Side-chain replacements in a nanobody against hydroxymethylbilane synthase

Target, hydroxymethylbilane synthase from Pentapetalae (possibly a single domain): MNYGKLPSFINHEETRLAIACERAFLEKLNGSCRTPIAGYACKDKDGNCMFKGLVASPDGTRVLETSRKGSYDFEDMVSMGRDAGEKLLSRAGPGFFDS

Starting binder, a nanobody: QVQLVESGGGVVQAGGSLRLSCAASGSSFIIRTAAWYRQAPGNVRRLVAAINVITGYTNYEDSVRGRFTISRDNAENTVSLQMNSLKPEDTAIYYCNVMFYDEESGKLGFSWGQGTQVTVSS

This is the structural model for those sequences.
């Protein structure tokens, strides 16, 4: 069984906020690298936002990841995404994005 | 774990087209980003195209921009690469790659297909 789809009846606002968080993460990294980037934001059991981010080196042999937790609201989630992106750029350093 | 199966590779004349497909299977995963890489003989593997499956944002290697189109089918967990106006320089093994959220571990994962050969003859 494939859990790759989201239930169609999930709160549209909840999904829109998750996408905003993920977009903030992607936009932070997009200006600095041309490698695959993934983020995932969801609401945890306590009603908070949990965010995970991942970036790969250009040849795909190395990955960096980070996570964040915070309030499930627009301002915190956009800030969370940006902060996670900044963290991965810092950890990557100048050589990570050079093949 | 996510397993990836590529298809659609083959031999084609320069100027021709091929469509590569990548089907993802497994349990408890959500694809976040999919990509195609290629490795030509004697060269390092390089990103060809990537797509964020939520936002639809795409990224392409400069040499394929305008000729290749990456796309996805949400219903089937399938990612495709439409390759038009093929050139001998496009000859390579093409690898599918996905970044996914593993619902059981709560972590992001990173998985590769076995590769499919594309050969473009002049």
């Amino acid at each position: 069984m494939n859990y790759g789809k989201l239930p169609s009846f999930i709160n549209h606002e909840e999904t829109r906020l998750a996408i905003a968080c993920e977009r903030a993460f992607l936009e932070k990294l997009n200006g600095s690298c041309r490698t695959p980037i993934a983020g995932y934001a969801c609401k945890d059991k306590d009603g908070n936002c949990m965010f995970k981010g991942l970036v790969a080196s250009p040849d795909g042999t190395r990955v960096l990841e980070t996570s964040r937790k915070g309030s499930y609201d627009f301002e915190d989630m956009v800030s969370m995404g940006r902060d996670a992106g900044e963290k991965l750029l810092s950890r990557a350093g100048p050589g990570f994005f050079d093949s | 774990q996510v397993q990836l199966v590529e298809s659609g590779g083959g031999v084609v004349q320069a100027g021709g087209s091929l469509r590569l497909s990548c089907a993802a299977s497994g349990s408890s995963f959500i694809i976040r980003t999919a990509a195609w890489y290629r490795q030509a003989p004697g060269n390092v593997r390089r990103l060809v195209a990537a797509i964020n499956v939520i936002t639809g944002y795409t990224n392409y290697e400069d040499s394929v921009r305008g000729r290749f189109t990456i796309s996805r089918d949400n219903a089937e967990n399938t990612v495709s690469l439409q390759m038009n106006s093929l050139k001998p320089e496009d000859t390579a093994i093409y690898y599918c790659n996905v970044m996914f959220y593993d619902e059981e571990s709560g972590k992001l994962g990173f998985s590769w297909g076995q590769g499919t050969q594309v050969t473009v003859s002049s």

The site spans a helix, several strands and their loops. The binder's CDR1 meets target Glu22 and Ile37 to Tyr40, CDR2 lies along the helix, CDR3 covers the strands, and the framework reaches the loops around target Pro36 and Gly60. Numbering is sequential along each chain, with no antibody scheme. All structures, and all gains, losses and ties, are computed rather than measured. The starting binder is the first lead.

1. Ala35Asp with Thr55Tyr is expected to lower affinity for the target. Binder position 35 loses its light touch on target Pro36, and Tyr55 leaves target Arg23 for Thr15, Ala18 and Ile19 as the binder adopts a different pose. Either replacement could be responsible.

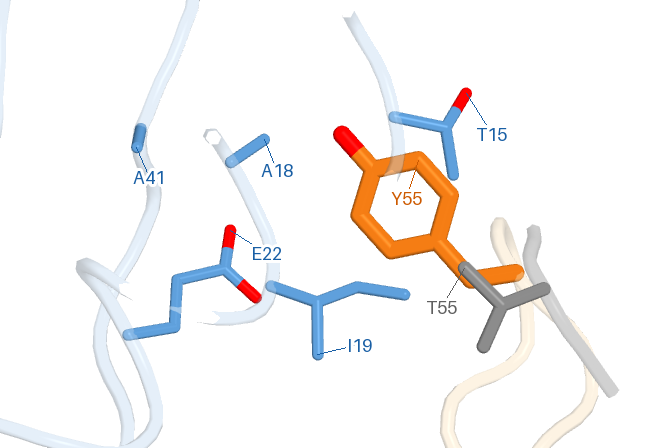
Thr55Tyr near target Thr15, Ala18 and Ile19, with the old binder laid onto the new pose (old side chain gray, new orange, target residues blue). Each close-up shows one of several predicted models, with close polar atoms joined by dashes; a bond that most other predictions lack is treated as absent in the text.

2. Under Thr33Phe with Tyr101Leu, predicted binding is far worse. In the current lead, Thr33 hydrogen-bonds to the backbone of target Ile37, and Tyr101 rests against target Tyr40 and Met50. The variant cannot be placed reliably, so its contacts offer no explanation.

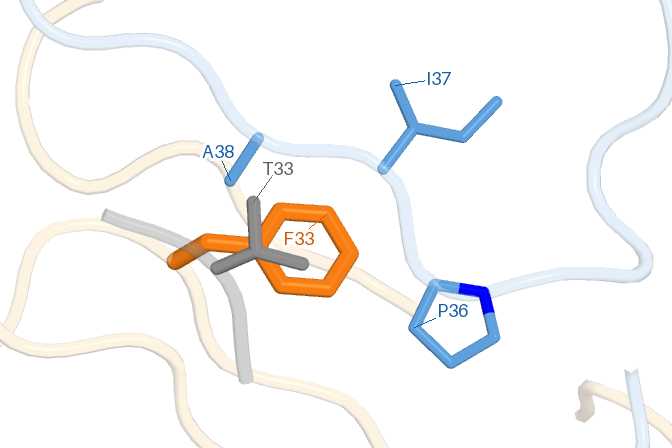
Thr33Phe beside target Pro36, Ile37 and Ala38.

3. According to the prediction, the Ile54Val, Glu103Tyr variant binds better than the current lead, and it takes over. Val54 keeps the contact with target Ile19. In CDR3, Tyr103 grazes target Tyr40, whereas glutamate had no steady partner. Binder Arg65 also moves away from the like-charged target Arg34. Aromatic contact and reduced repulsion may both help.

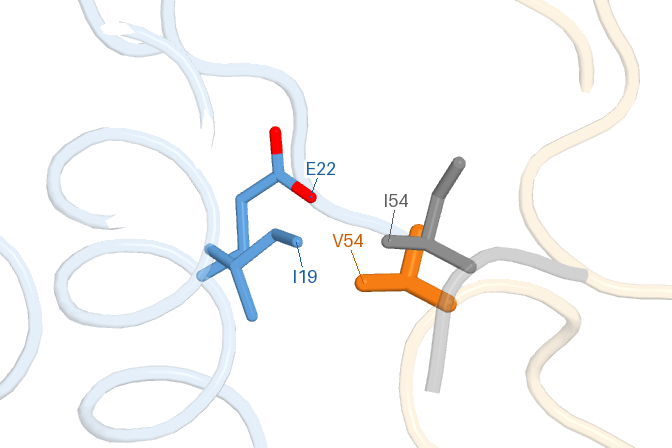
Ile54Val beside target Ile19 and Glu22.

4. The Thr55Tyr variant looks, in the model, like a far worse binder than the current lead. The tyrosine trades target Arg23 for Ala18, Glu22 and a backbone hydrogen bond at Ala41. The pose shifts, separating the framework from target Pro36, Asp59 and Gly60. As in step 1, the ring seems too bulky for the original arrangement.

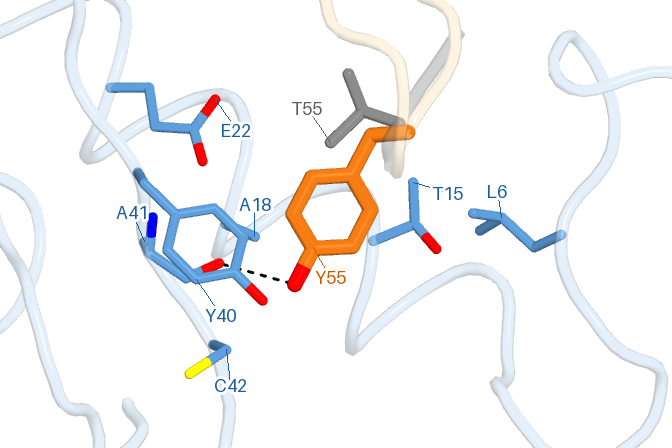
Thr55Tyr near target Ala18, Glu22 and Ala41, with the old binder laid onto the new pose.

5. If the binder takes on Thr55Asp and Met99Ile, its predicted engagement is enhanced, and both are carried forward. Asp55 sits loosely by target Arg23, Leu26 and Asn30, where a negative charge may complement the arginine. Ile99 keeps target Pro36, Ala38 and Leu54, dropping methionine's contacts with Ile37, Val55 and Ala56. Binder Val54 gains target Leu26, and binder Tyr60 makes a backbone hydrogen bond to target Arg34, although the Arg65 repulsion returns. Neither replacement can be credited alone.

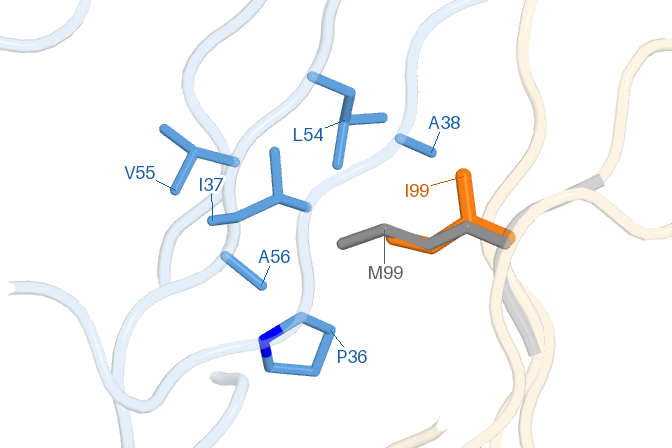
Met99Ile among target Pro36, Ala38 and Leu54.

6. Asp55Asn with Leu108Phe is expected to leave affinity about the same, so the current lead stays. Asn55 keeps aspartate's loose contacts, suggesting the charge is dispensable. Phe108 retains leucine's hold on target Lys52, Gly53 and Leu54 and adds Ala38 to Tyr40. Binder Ile99 loses target Pro36 and Leu54, which may offset that gain.

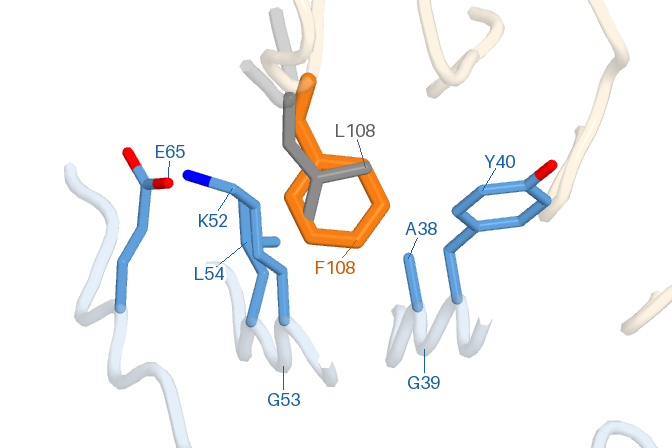
Leu108Phe over target Ala38 to Tyr40 and Lys52 to Leu54.

7. Under Tyr101Asp with Leu108Ser, modelled binding is far worse, with no dependable pose. Small polar groups replace the side chains covering target Tyr40 and Lys52 to Leu54, probably giving up too much hydrophobic contact.

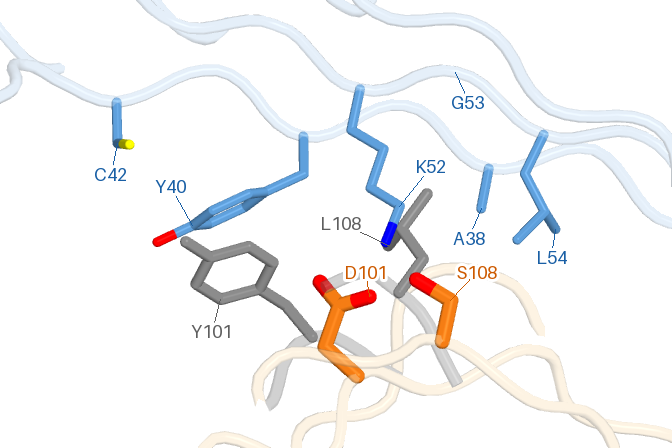
Leu108Ser and Tyr101Asp near target Tyr40, Lys52 and Leu54.

8. The prediction has the Leu108Val variant binding far worse than the current lead. Valine still meets target Lys52 and Leu54 but misses Gly53, and small gains at binder Ile99 and Gly106 do not compensate. Glycine leaves an open patch on a strand, which leucine and phenylalanine may be long enough to fill while valine is not.

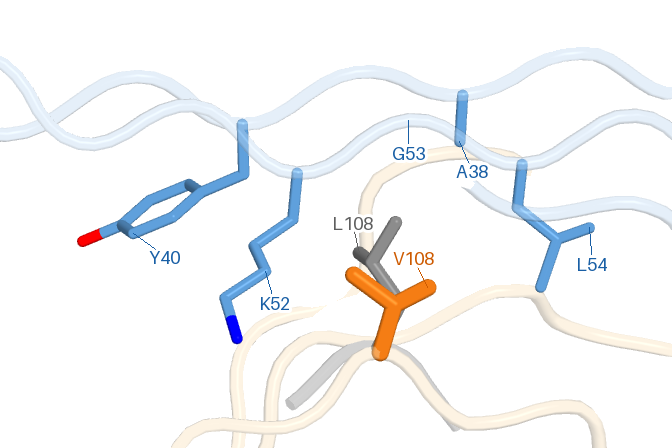
Leu108Val facing target Lys52, Gly53 and Leu54.

9. The Phe110Gln variant looks like a better binder in the model and becomes the current lead. Phenylalanine lay against target Ala56 and Val63, whereas glutamine hydrogen-bonds to the backbone of target Gly60. Binder Asp55 also gains a hydrogen bond to target Asn30, while binder Asn59 loses one to target Arg34. The exposed loop backbone seems to suit a polar partner.

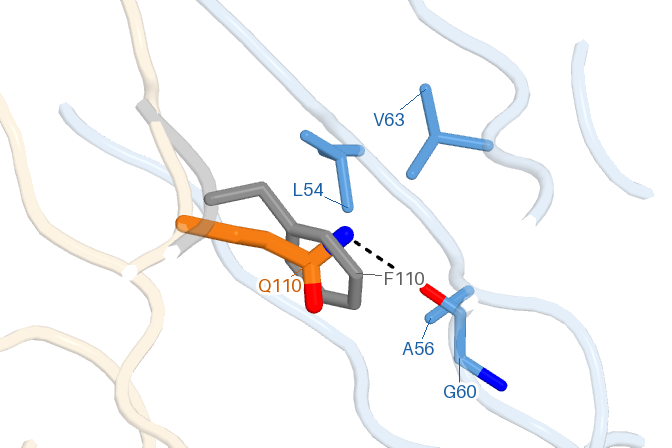
Phe110Gln near target Ala56, Gly60 and Val63.

10. If the binder takes on Tyr57Lys, its engagement will likely be preserved, and the current lead stays. This CDR2 position keeps touching target Asn30 but loses tyrosine's hydrogen bond to its backbone, so that bond appears to contribute little.

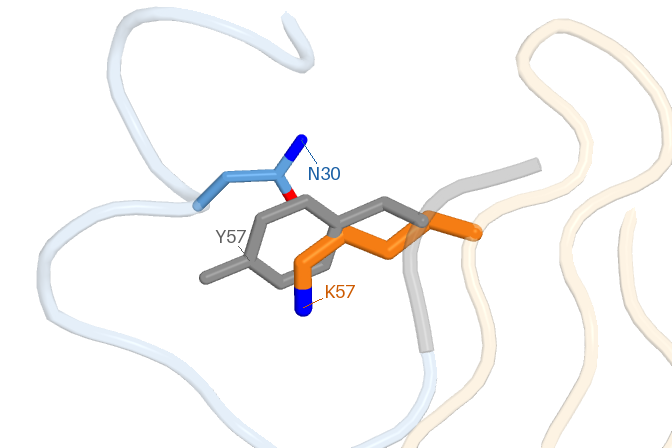
Tyr57Lys beside target Asn30.

11. Asn52Thr with Asp55Glu is expected to leave affinity intact and is not adopted. Thr52 only brushes target Leu26 and Ile37, losing asparagine's hydrogen bond to the Ile37 backbone. Glu55 exchanges the bond to target Asn30 for a backbone one with Arg23. Gains and losses elsewhere may balance out.

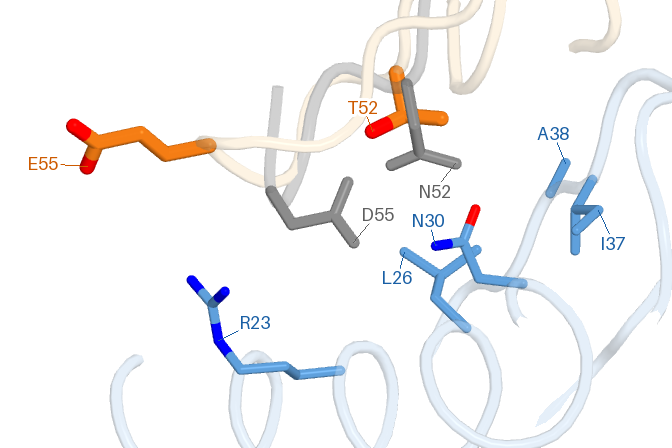
Asn52Thr and Asp55Glu near target Arg23, Leu26, Asn30 and Ile37.

12. Under Ile99Arg with Tyr101Arg, predicted binding is far worse, and the pose is uncertain. The original residues cover target Pro36, Ala38, Leu54, Tyr40 and Met50. That largely nonpolar surface is probably a poor place to bury two positive charges.

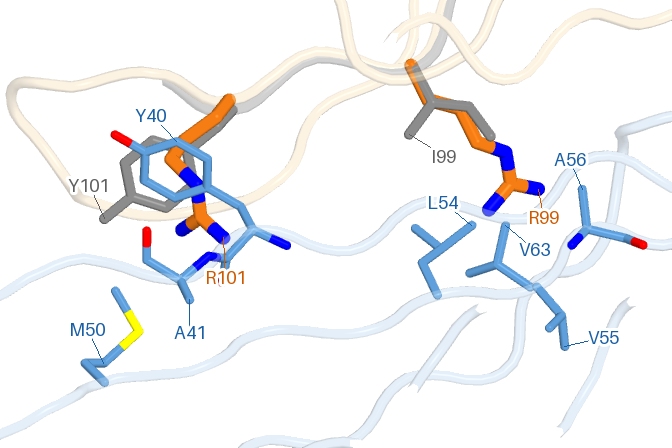
Tyr101Arg and Ile99Arg near target Tyr40, Met50 and Leu54, with the variant laid onto the earlier design's pose.

13. According to the prediction, the Arg32Asn, Leu108Pro variant binds far worse than the current lead, with no trustworthy placement. Arg32 supplied a salt bridge to target Glu22, a hydrogen bond to the Gly39 backbone, and contact with Ala38 and Tyr40. Asparagine lacks that charge and reach, but proline removes the important Leu108 too, so the blame cannot be divided.

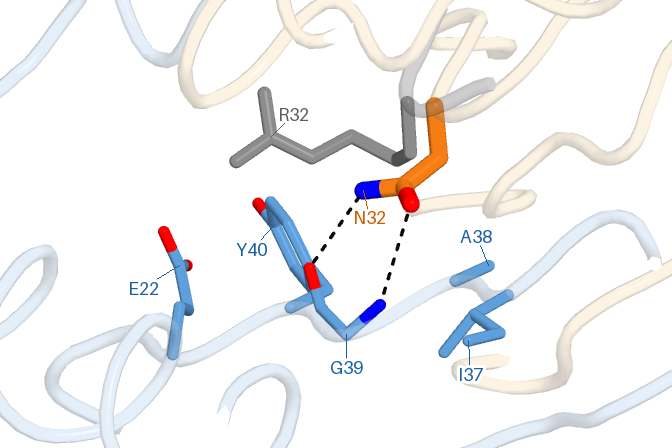
Arg32Asn near target Glu22, Gly39 and Tyr40.

14. The Thr33Met, Gln110Val variant looks like a worse binder than the current lead in the model. Met33 keeps target Pro36 but loses the hydrogen bond to the Ile37 backbone. Val110 touches target Leu54 instead of bonding to Gly60. The pose shifts, perhaps because of added bulk at 33, lost polarity at 110, or both.

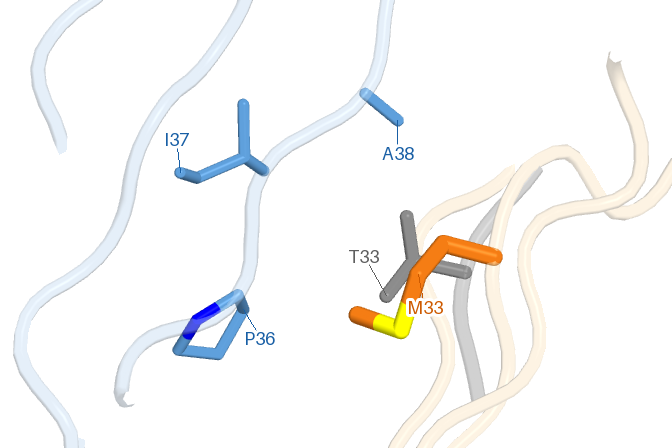
Thr33Met beside target Pro36, Ile37 and Ala38.

15. With Tyr57Arg, the binder's engagement will likely be preserved, and the current lead stays. Like lysine, arginine lies against target Asn30 without the backbone hydrogen bond. Several long side chains appear to serve equally here.

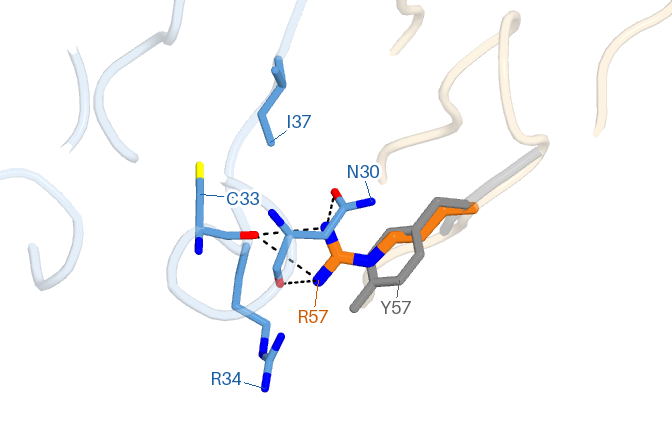
Tyr57Arg near target Asn30, Cys33 and Arg34.

16. Thr33Ala with Gly106Arg is expected to leave affinity unchanged and is not kept. Ala33 gives up target Pro36 and the Ile37 hydrogen bond, only skimming Ile37 and Ala38. Arg106, like glycine, hardly reaches target Lys52. Small size may therefore matter more at 33 than the hydrogen bond.

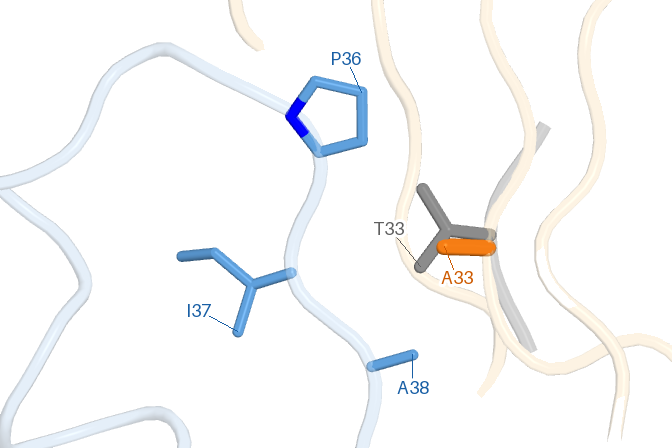
Thr33Ala beside target Pro36, Ile37 and Ala38.

17. Under Asn59Trp with Tyr103Met, computed binding is worse. Trp59 keeps the contact with target Arg34, but Met103 finds no steady partner, whereas tyrosine both touched and hydrogen-bonded to target Tyr40. That loss is the likelier cause, though it is not isolated.

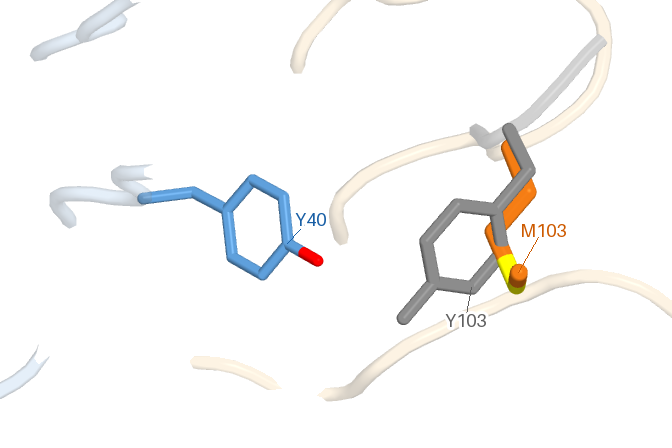
Tyr103Met near target Tyr40.

The best design overall comes from step 9 and carries Ile54Val, Thr55Asp, Met99Ile, Glu103Tyr and Phe110Gln. It is predicted to bind far better than the starting nanobody, with a confidently modelled interface.

Final binder: QVQLVESGGGVVQAGGSLRLSCAASGSSFIIRTAAWYRQAPGNVRRLVAAINVVDGYTNYEDSVRGRFTISRDNAENTVSLQMNSLKPEDTAIYYCNVIFYDYESGKLGQSWGQGTQVTVSS

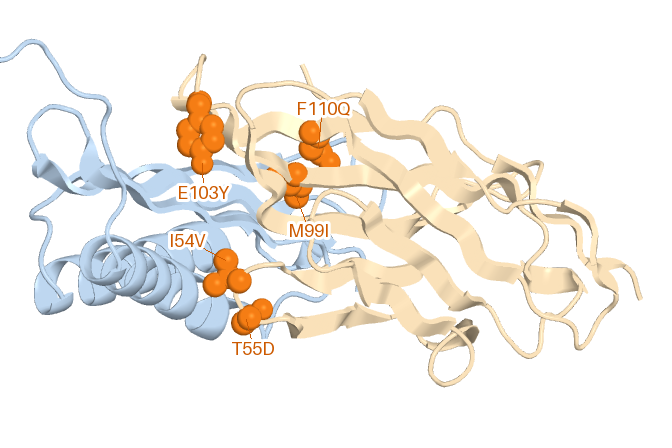
The whole final complex, with the target pale blue, the binder pale orange and the side chains that differ from the start as orange spheres.

The predictions favor a hydrophobic CDR3 over the target's strands: isoleucine at binder position 99, tyrosines at 101 and 103 around target Tyr40, and leucine or perhaps phenylalanine at 108 to cover target Gly53. Position 108 has the most direct support, since most of the others changed only in pairs.

Around that core, they favor polar partners: binder Arg32 for target Glu22, glutamine at 110 for the backbone of target Gly60, and aspartate or a similar residue at 55 beside the helix. Position 33 seems best kept small, while 57 accepts tyrosine, lysine or arginine. The models argue against tyrosine at 55, shortening 108, placing charges at 99 and 101, and accepting new contacts that pull the framework off the target's loops.